The target is an archaeal protein with an HxlR-type helix-turn-helix domain. The site considered here spans a helical surface and the neighbouring strands and loop.

Target sequence: MQHSHYDMETRKNSTCPVERTLYILRDVWTFMILRDLCTESRGFNQLKKSVEGISSRMLSEKLKFLEEEGILDRNVENSRPIRVTYTLTEKGKSLSTVVESMRTWGESWITPSGKNCDN

The starting design is a 73-residue minibinder: QNKEEKVYEIQEIFIQIINMMRKIIRKMKKKAKEKGDKELYKILDDIEIKLDELEALADDEEFIEELLKIVEQ

Folding the sequences together gives this model.
Amino acid sequence: MQHSHYDMETRKNSTCPVERTLYILRDVWTFMILRDLCTESRGFNQLKKSVEGISSRMLSEKLKFLEEEGILDRNVENSRPIRVTYTLTEKGKSLSTVVESMRTWGESWITPSGKNCDN
Amino acid sequence: QNKEEKVYEIQEIFIQIINMMRKIIRKMKKKAKEKGDKELYKILDDIEIKLDELEALADDEEFIEELLKIVEQ
Repeated sequence: MQHSHYDMETRKNSTCPVERTLYILRDVWTFMILRDLCTESRGFNQLKKSVEGISSRMLSEKLKFLEEEGILDRNVENSRPIRVTYTLTEKGKSLSTVVESMRTWGESWITPSGKNCDN
Repeated sequence: QNKEEKVYEIQEIFIQIINMMRKIIRKMKKKAKEKGDKELYKILDDIEIKLDELEALADDEEFIEELLKIVEQ
């Protein structure tokens, strides 16, 4: 096992499957978007509110990337009122076990300290 | 026609315009990439991102209500 991977094309083509997965899960923003979509389809503004601190530009770029990689679909729903939603594909849904494992590990080993504002 | 129907109609038109522009921009990006025109590709990519931001305003109640006020003037 000798790989050192620095860019997205190298990561996508790595012989290490974890590294290939990290091509998709490349940052915290991407993970939080996928986490929210694992529970239900959401609109752009819903995602912007739930992914704290993300800008509209960053969210748009992440959604476009995930759509291009076949992880989610953008739907203009023929409903009244019209809604634009993002929904995980089968490929995207298959990441749910990874997301759940990360949640479970974090819950077990990292305790939030809501009083750390003291610095 | 009540206010809710007017809001729905404005949302529908707004989203339809954004979708048409997105389709055109995506086709232009593909052509720019095939030609190796990196400057044009970057401009078109920035436009596509702005279209996504604009589309999100269809869900923004304040934006749509202001748009309705402008149309009714």

All structures and outcomes here come from computation, with interface scores standing in for experiment. The starting design has no reliable pose on the target, and it serves as the current lead until a variant improves on it. Edits are always in the binder.

The first variant carries D52I, in the binder's second helix, and is far superior by the score. The binder now adopts a defined pose, with I52 against target F44, S60 and K64. An aromatic ring and the aliphatic stem of a lysine probably suit isoleucine better than a carboxylate, which is costly to bury. This variant becomes the current lead.

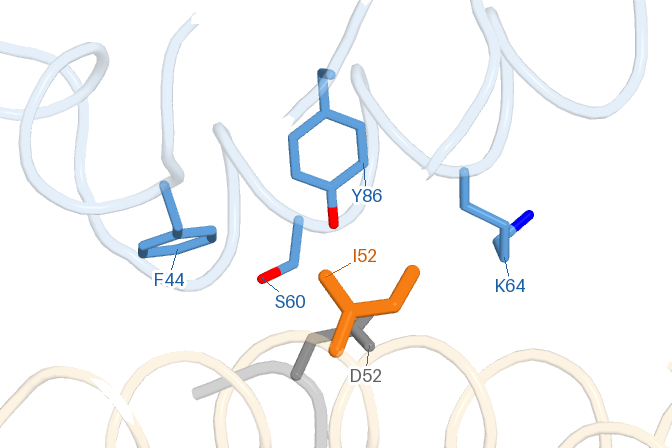
D52I beside target F44, S60, K64 and Y86, with the old side chain in gray, the new one in orange and target residues in blue. In every panel, a dashed line is a polar contact in that particular model; some don't hold up in repeat predictions, and the text doesn't count them.

Y8F, R22K and A56E together give a large predicted loss, and no dependable pose remains. In the current lead, Y8 in the first helix hydrogen-bonds to target N78, R22 pairs with target E67, and A56 rests on target F44. Removing the hydroxyl, shortening the cation or placing an acid beside the ring could each contribute.

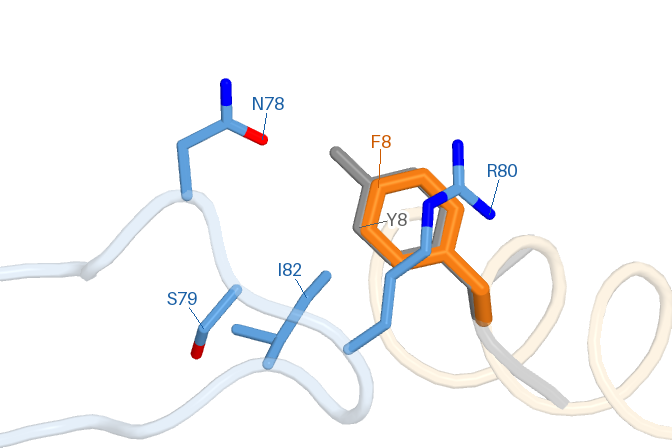
Y8F with target N78, S79, R80 and I82.

With E5L, Y8R and E12K, the prediction is about level. L5 gives up the salt bridge to target R80. R8 keeps the hydrogen bond to target N78 and adds one to the S79 backbone, but brings positive charge near R80. K12 lies on target I82 as E12 did. Gains and losses may cancel, and the current lead stays.

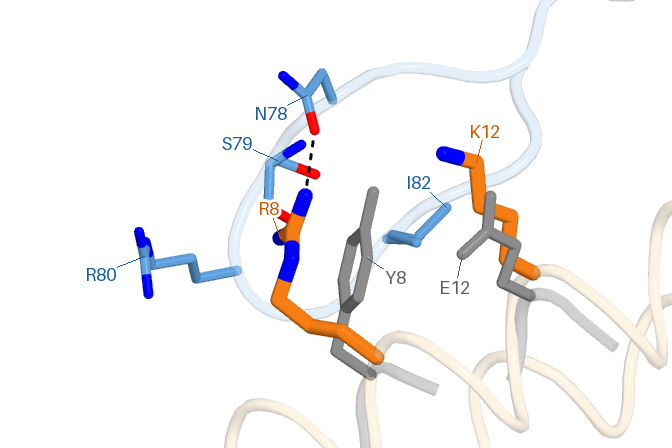
Y8R and E12K with target N78, S79, R80 and I82.

The variant with D45Y and A56L comes out far behind in the prediction. Its placement becomes uncertain. Tyrosine cannot reproduce the salt bridge from D45, in the second helix, to target K64, and leucine adds bulk where A56 meets target F44. This pair alone cannot show which matters.

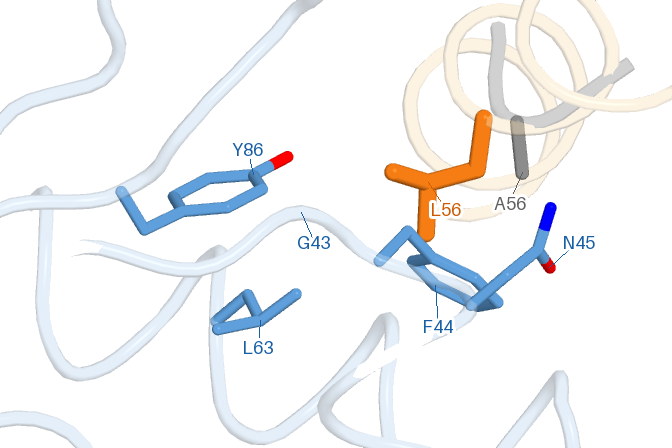
A56L laid onto the earlier design's pose, with target G43, F44, N45, L63 and Y86.

Pairing D46S with A56L leaves the score essentially unchanged. S46 loses the salt bridge to target R57, while L56 fits against target F44 and N45. Leucine can therefore be accommodated here, which casts suspicion on D45Y in the previous variant. Neither edit is kept.

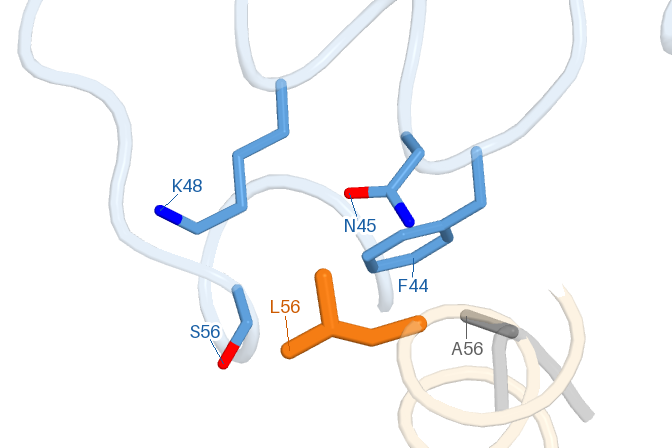
A56L with target F44, N45, K48 and S56.

D45E, I49Q and A56M yield what is expected to be a much weaker binder, with no settled pose. I49 had lain across target R57, S60, E61 and K64, and a polar glutamine may cover their stems less well. The longer side chains at 45 and 56 are also possible causes.

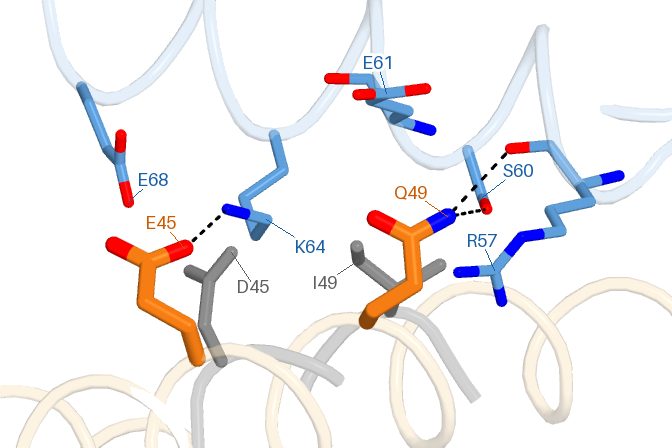
I49Q and D45E with target R57, S60, E61, K64 and E68.

Q11N alone makes no appreciable difference to the prediction. In the first helix, Q11 contacts target P81 and I82 and hydrogen-bonds to the I82 backbone. The shorter asparagine hardly reaches either, so these loop contacts appear dispensable. Q11 stays.

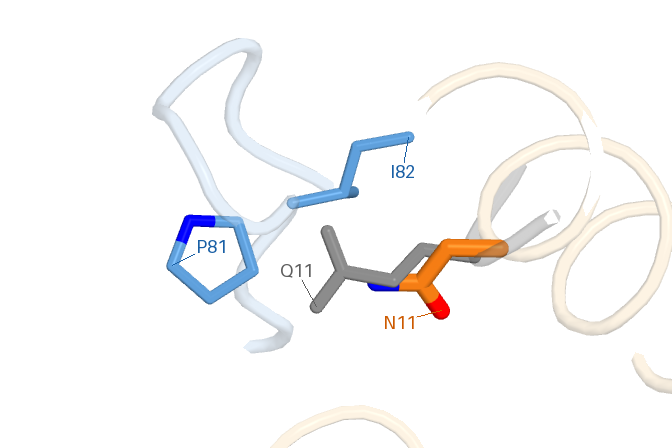
Q11N with target P81 and I82.

The combination of I52V and E55K is far inferior by the score, and the binder has no clear placement. Valine trims a carbon from the side chain that established the pose. Lysine replaces a second-helix acid that paired with target R74, and would probably repel that arginine.

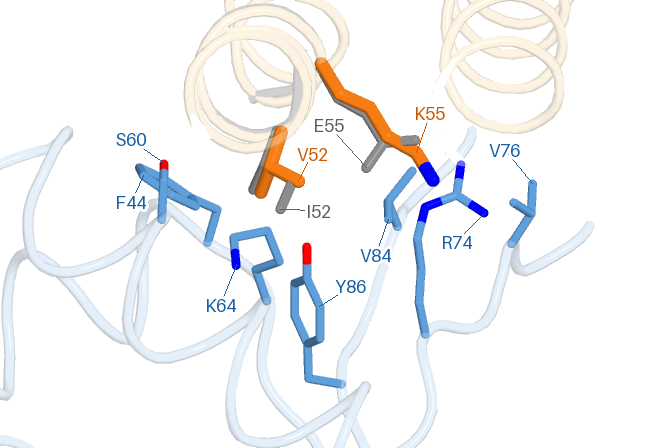
I52V and E55K laid onto the earlier design's pose, with target F44, S60, K64, R74, V76, V84 and Y86.

E55L scores about the same as the current lead. Leucine forfeits the salt bridge but still lies against target R74 and V84, and binder D59 gains a hydrogen bond to the V84 backbone. An acid is apparently not essential at 55 if other contacts compensate. The edit is not carried forward.

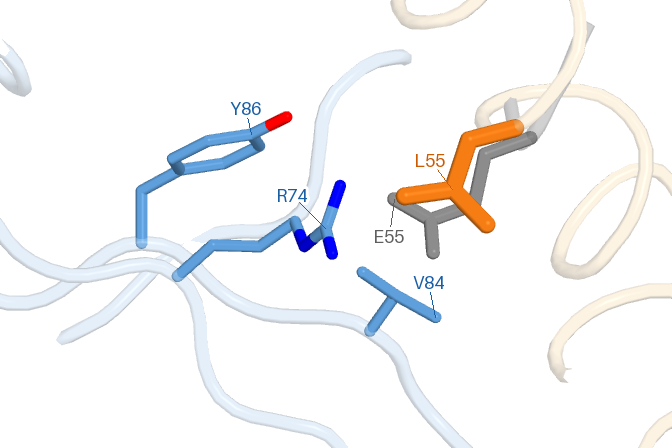
E55L with target R74, V84 and Y86.

A large predicted loss follows E12P, E48R and E53Q. No trustworthy pose is found. Proline is likely to disrupt the first helix where it meets target I82, and R48 would put a cation beside target K64. Q53 removes a charge next to target S56 and R57. Their separate effects are unknown.

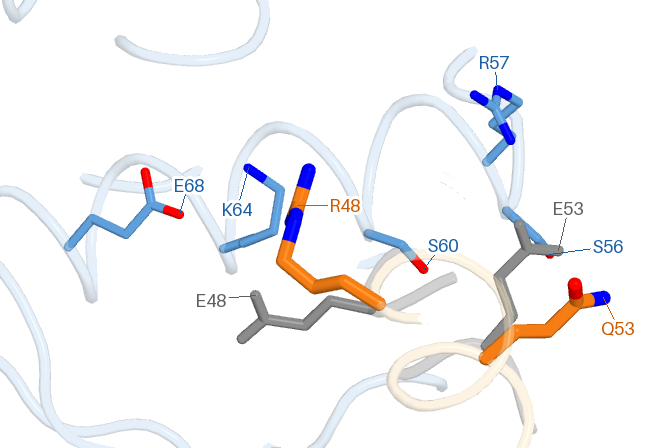
E53Q and E48R laid onto the earlier design's pose, with target S56, R57, S60, K64 and E68.

Q11M with D45N comes out even in the prediction. M11 only grazes target I82, again suggesting that position 11 contributes little. N45 on the binder trades the salt bridge to target K64 for a hydrogen bond and removes a negative charge near target E68, plausibly a fair exchange. The current lead is retained.

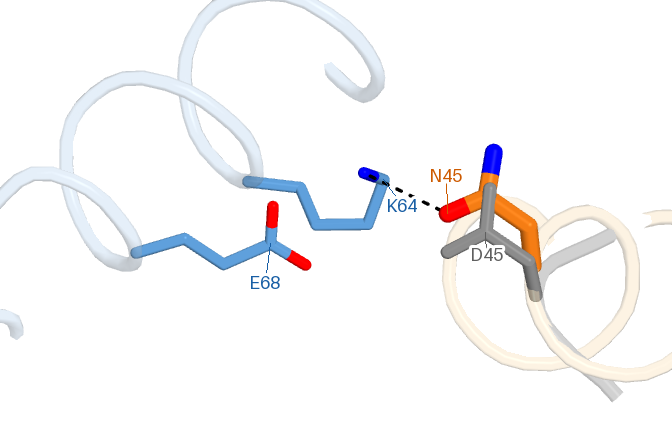
D45N with target K64 and E68.

For E5Q, the predicted result is a tie. The salt bridge to target R80 becomes a hydrogen bond, so charge near the start of the first helix seems optional. The edit is set aside.

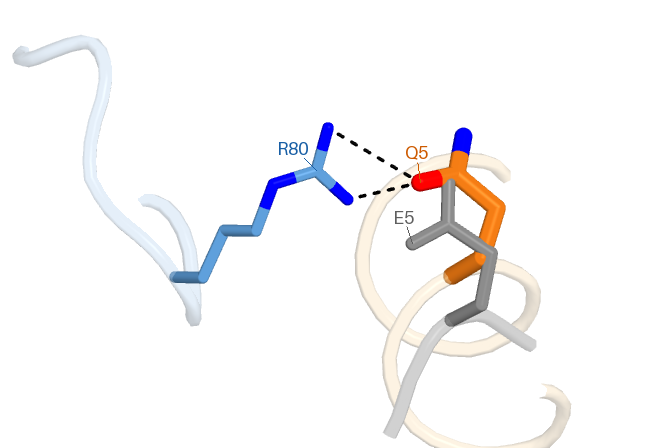
E5Q with target R80.

E5D, E12K and E55D together come out ahead in the prediction. D5 still pairs with target R80, and K12 still lies on target I82. The shorter D55 keeps the salt bridge to target R74 and the contact with V84, while adding contact with F44 and a hydrogen bond to Y86. Binder I52 also reaches target L63. The closer fit around 55 is a plausible explanation, although no edit is isolated. All three enter the current lead.

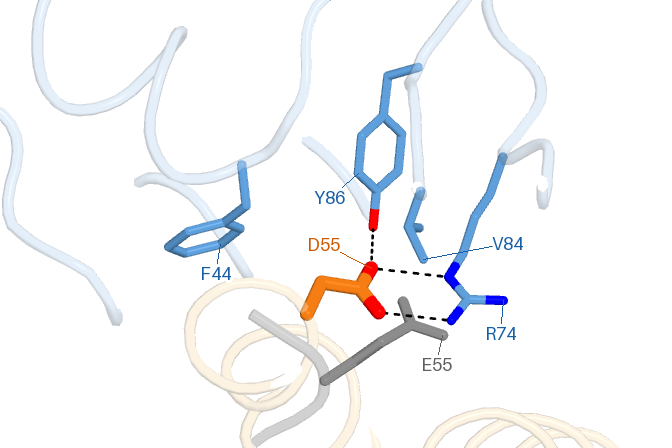
E55D with target F44, R74, V84 and Y86.

With I15L and D45G, the design is expected to be a far weaker binder. In the first helix, I15 covers target V76, I82 and V84, whereas leucine misses V76. G45 loses the salt bridge to target K64, and glycine tends to destabilize helices. Either change could account for the decline.

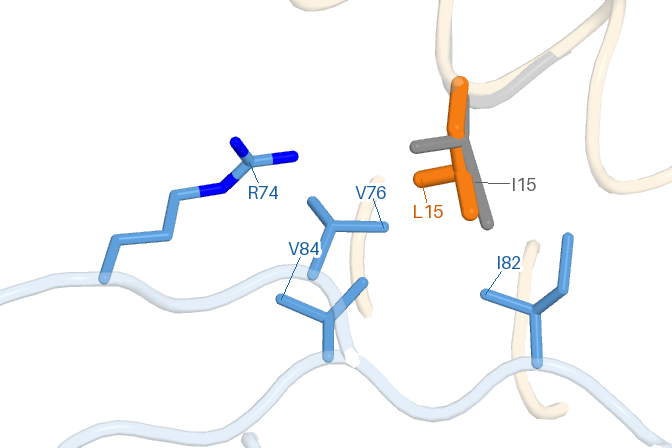
I15L with target R74, V76, I82 and V84.

D55K on its own is far inferior by the score. The pose is no longer reliable. Lysine removes the aspartate's interactions with target R74 and Y86 and sets a positive charge by the arginine. Since neutral leucine was tolerated earlier, repulsion probably matters beyond the missing salt bridge.

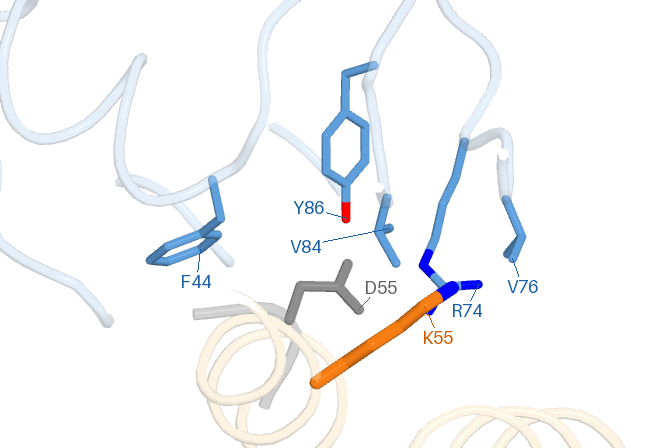
D55K laid onto the earlier design's pose, with target F44, R74, V76, V84 and Y86.

E48H and A56G, both in the second helix, bring a predicted gain. H48 lies against target K64 as the glutamate did, without a negative charge near target E68. G56 gives up contact with target F44 but keeps its backbone hydrogen bond to target N45. Relief of repulsion or a closer approach may explain the gain, which belongs to the pair. This variant is now the current lead.

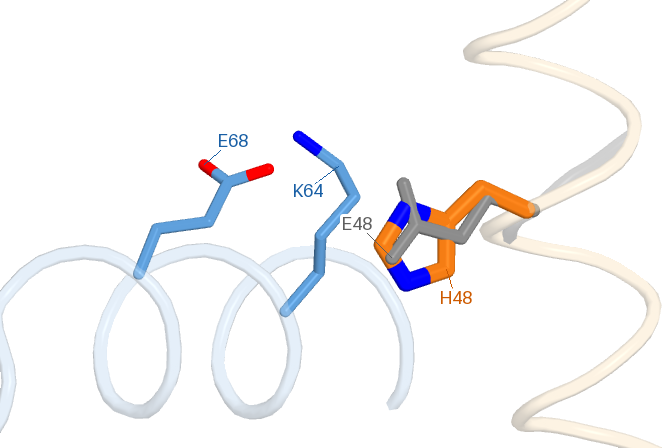
E48H with target K64 and E68.

The variant carrying R26N, D46W and D55Y falls far behind in the prediction. Each edit removes a salt bridge: from 26 to target E67, from 46 to target R57 and from 55 to target R74. Y55 still touches target R74 and V84, but the bond to Y86 goes, as does the one from binder N19 to R74. The losses probably accumulate.

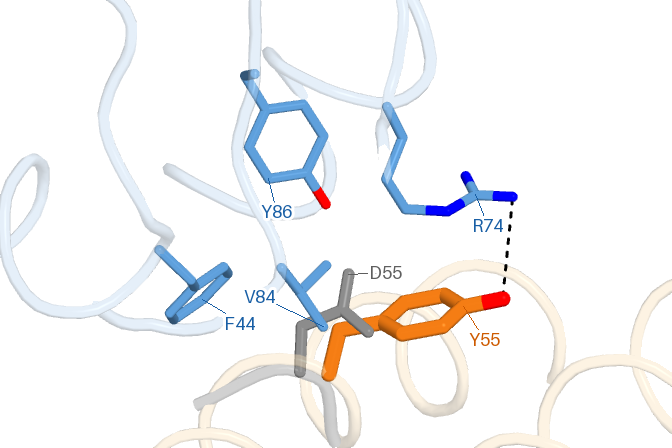
D55Y with target F44, R74, V84 and Y86.

N19T with I49R is neither superior nor inferior by the score. T19 preserves the hydrogen bond to target R74. R49 pairs with target E61 and hydrogen-bonds to S60, but sits near the like-charged R57, which loses its salt bridge to binder D46. These effects seem to offset one another, and the current lead stands.

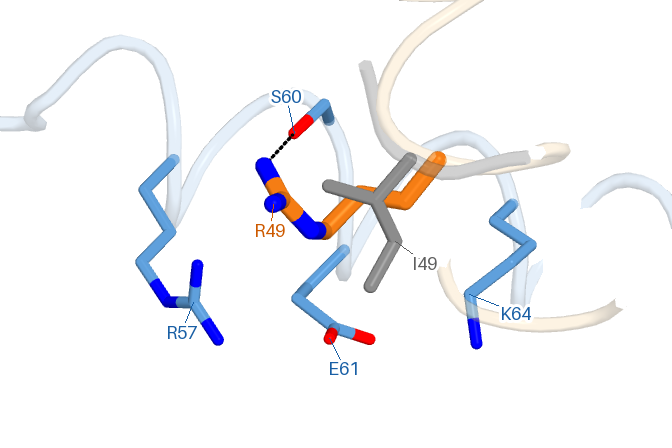
I49R with target R57, S60, E61 and K64.

R22M and D55V produce a large predicted loss. M22 keeps contact with target R74 but cannot pair with target E67. V55 retains only its contact with target V84, whereas the tolerated leucine also reached R74. Losing polar links from both helices at once is a likely cause.

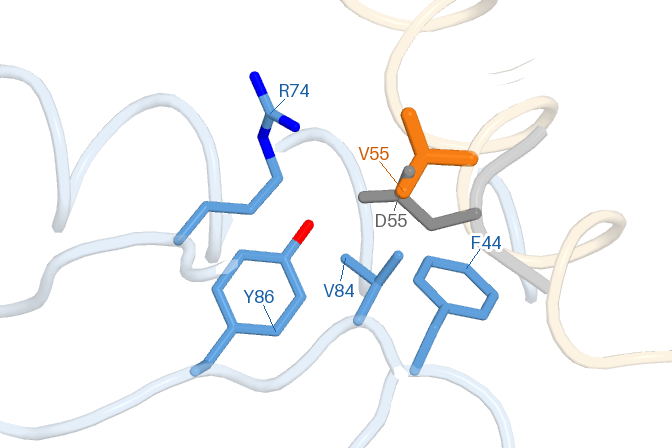
D55V with target F44, R74, V84 and Y86.

The best design overall carries E5D, E12K, E48H, D52I, E55D and A56G. It has a confidently modelled interface and is far superior to the start by the score.

Final sequence: QNKEDKVYEIQKIFIQIINMMRKIIRKMKKKAKEKGDKELYKILDDIHIKLIELDGLADDEEFIEELLKIVEQ

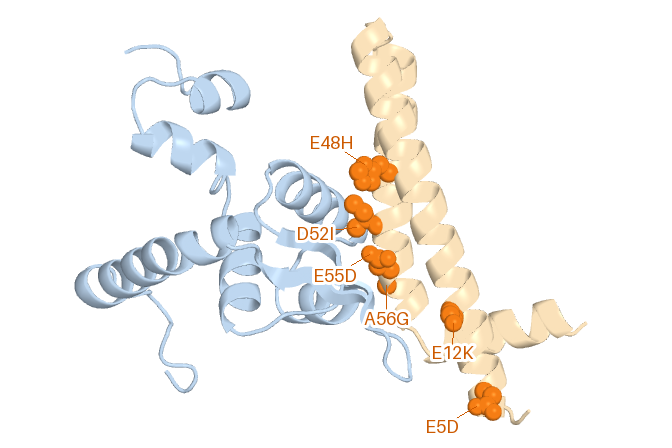
The final complex, with the target in pale blue, the binder in pale orange and side chains that differ from the start as orange spheres.

For this target, the predictions favor a hydrophobic anchor with matched charges around it. The clearest preference is isoleucine at binder position 52, against target F44, S60, L63 and K64. I15 covers a second nonpolar patch at target V76, I82 and V84, though it is never edited alone. At 55, the favored design has a short acid that reaches target R74 and Y86. Leucine is tolerated there, while lysine is strongly disfavored.

Around these positions, the predictions support keeping R22 and R26 facing target E67, aspartate or asparagine at 45 facing target K64, and a side chain at 49 that can lie along target R57 and E61. Histidine at 48 and glycine at 56 are favored as a pair, while positions 5 and 11 are permissive. The main things to avoid are an aspartate at 52 and a positive charge at 55. On less direct evidence, the predictions also argue against proline within the first helix and against removing several salt bridges together.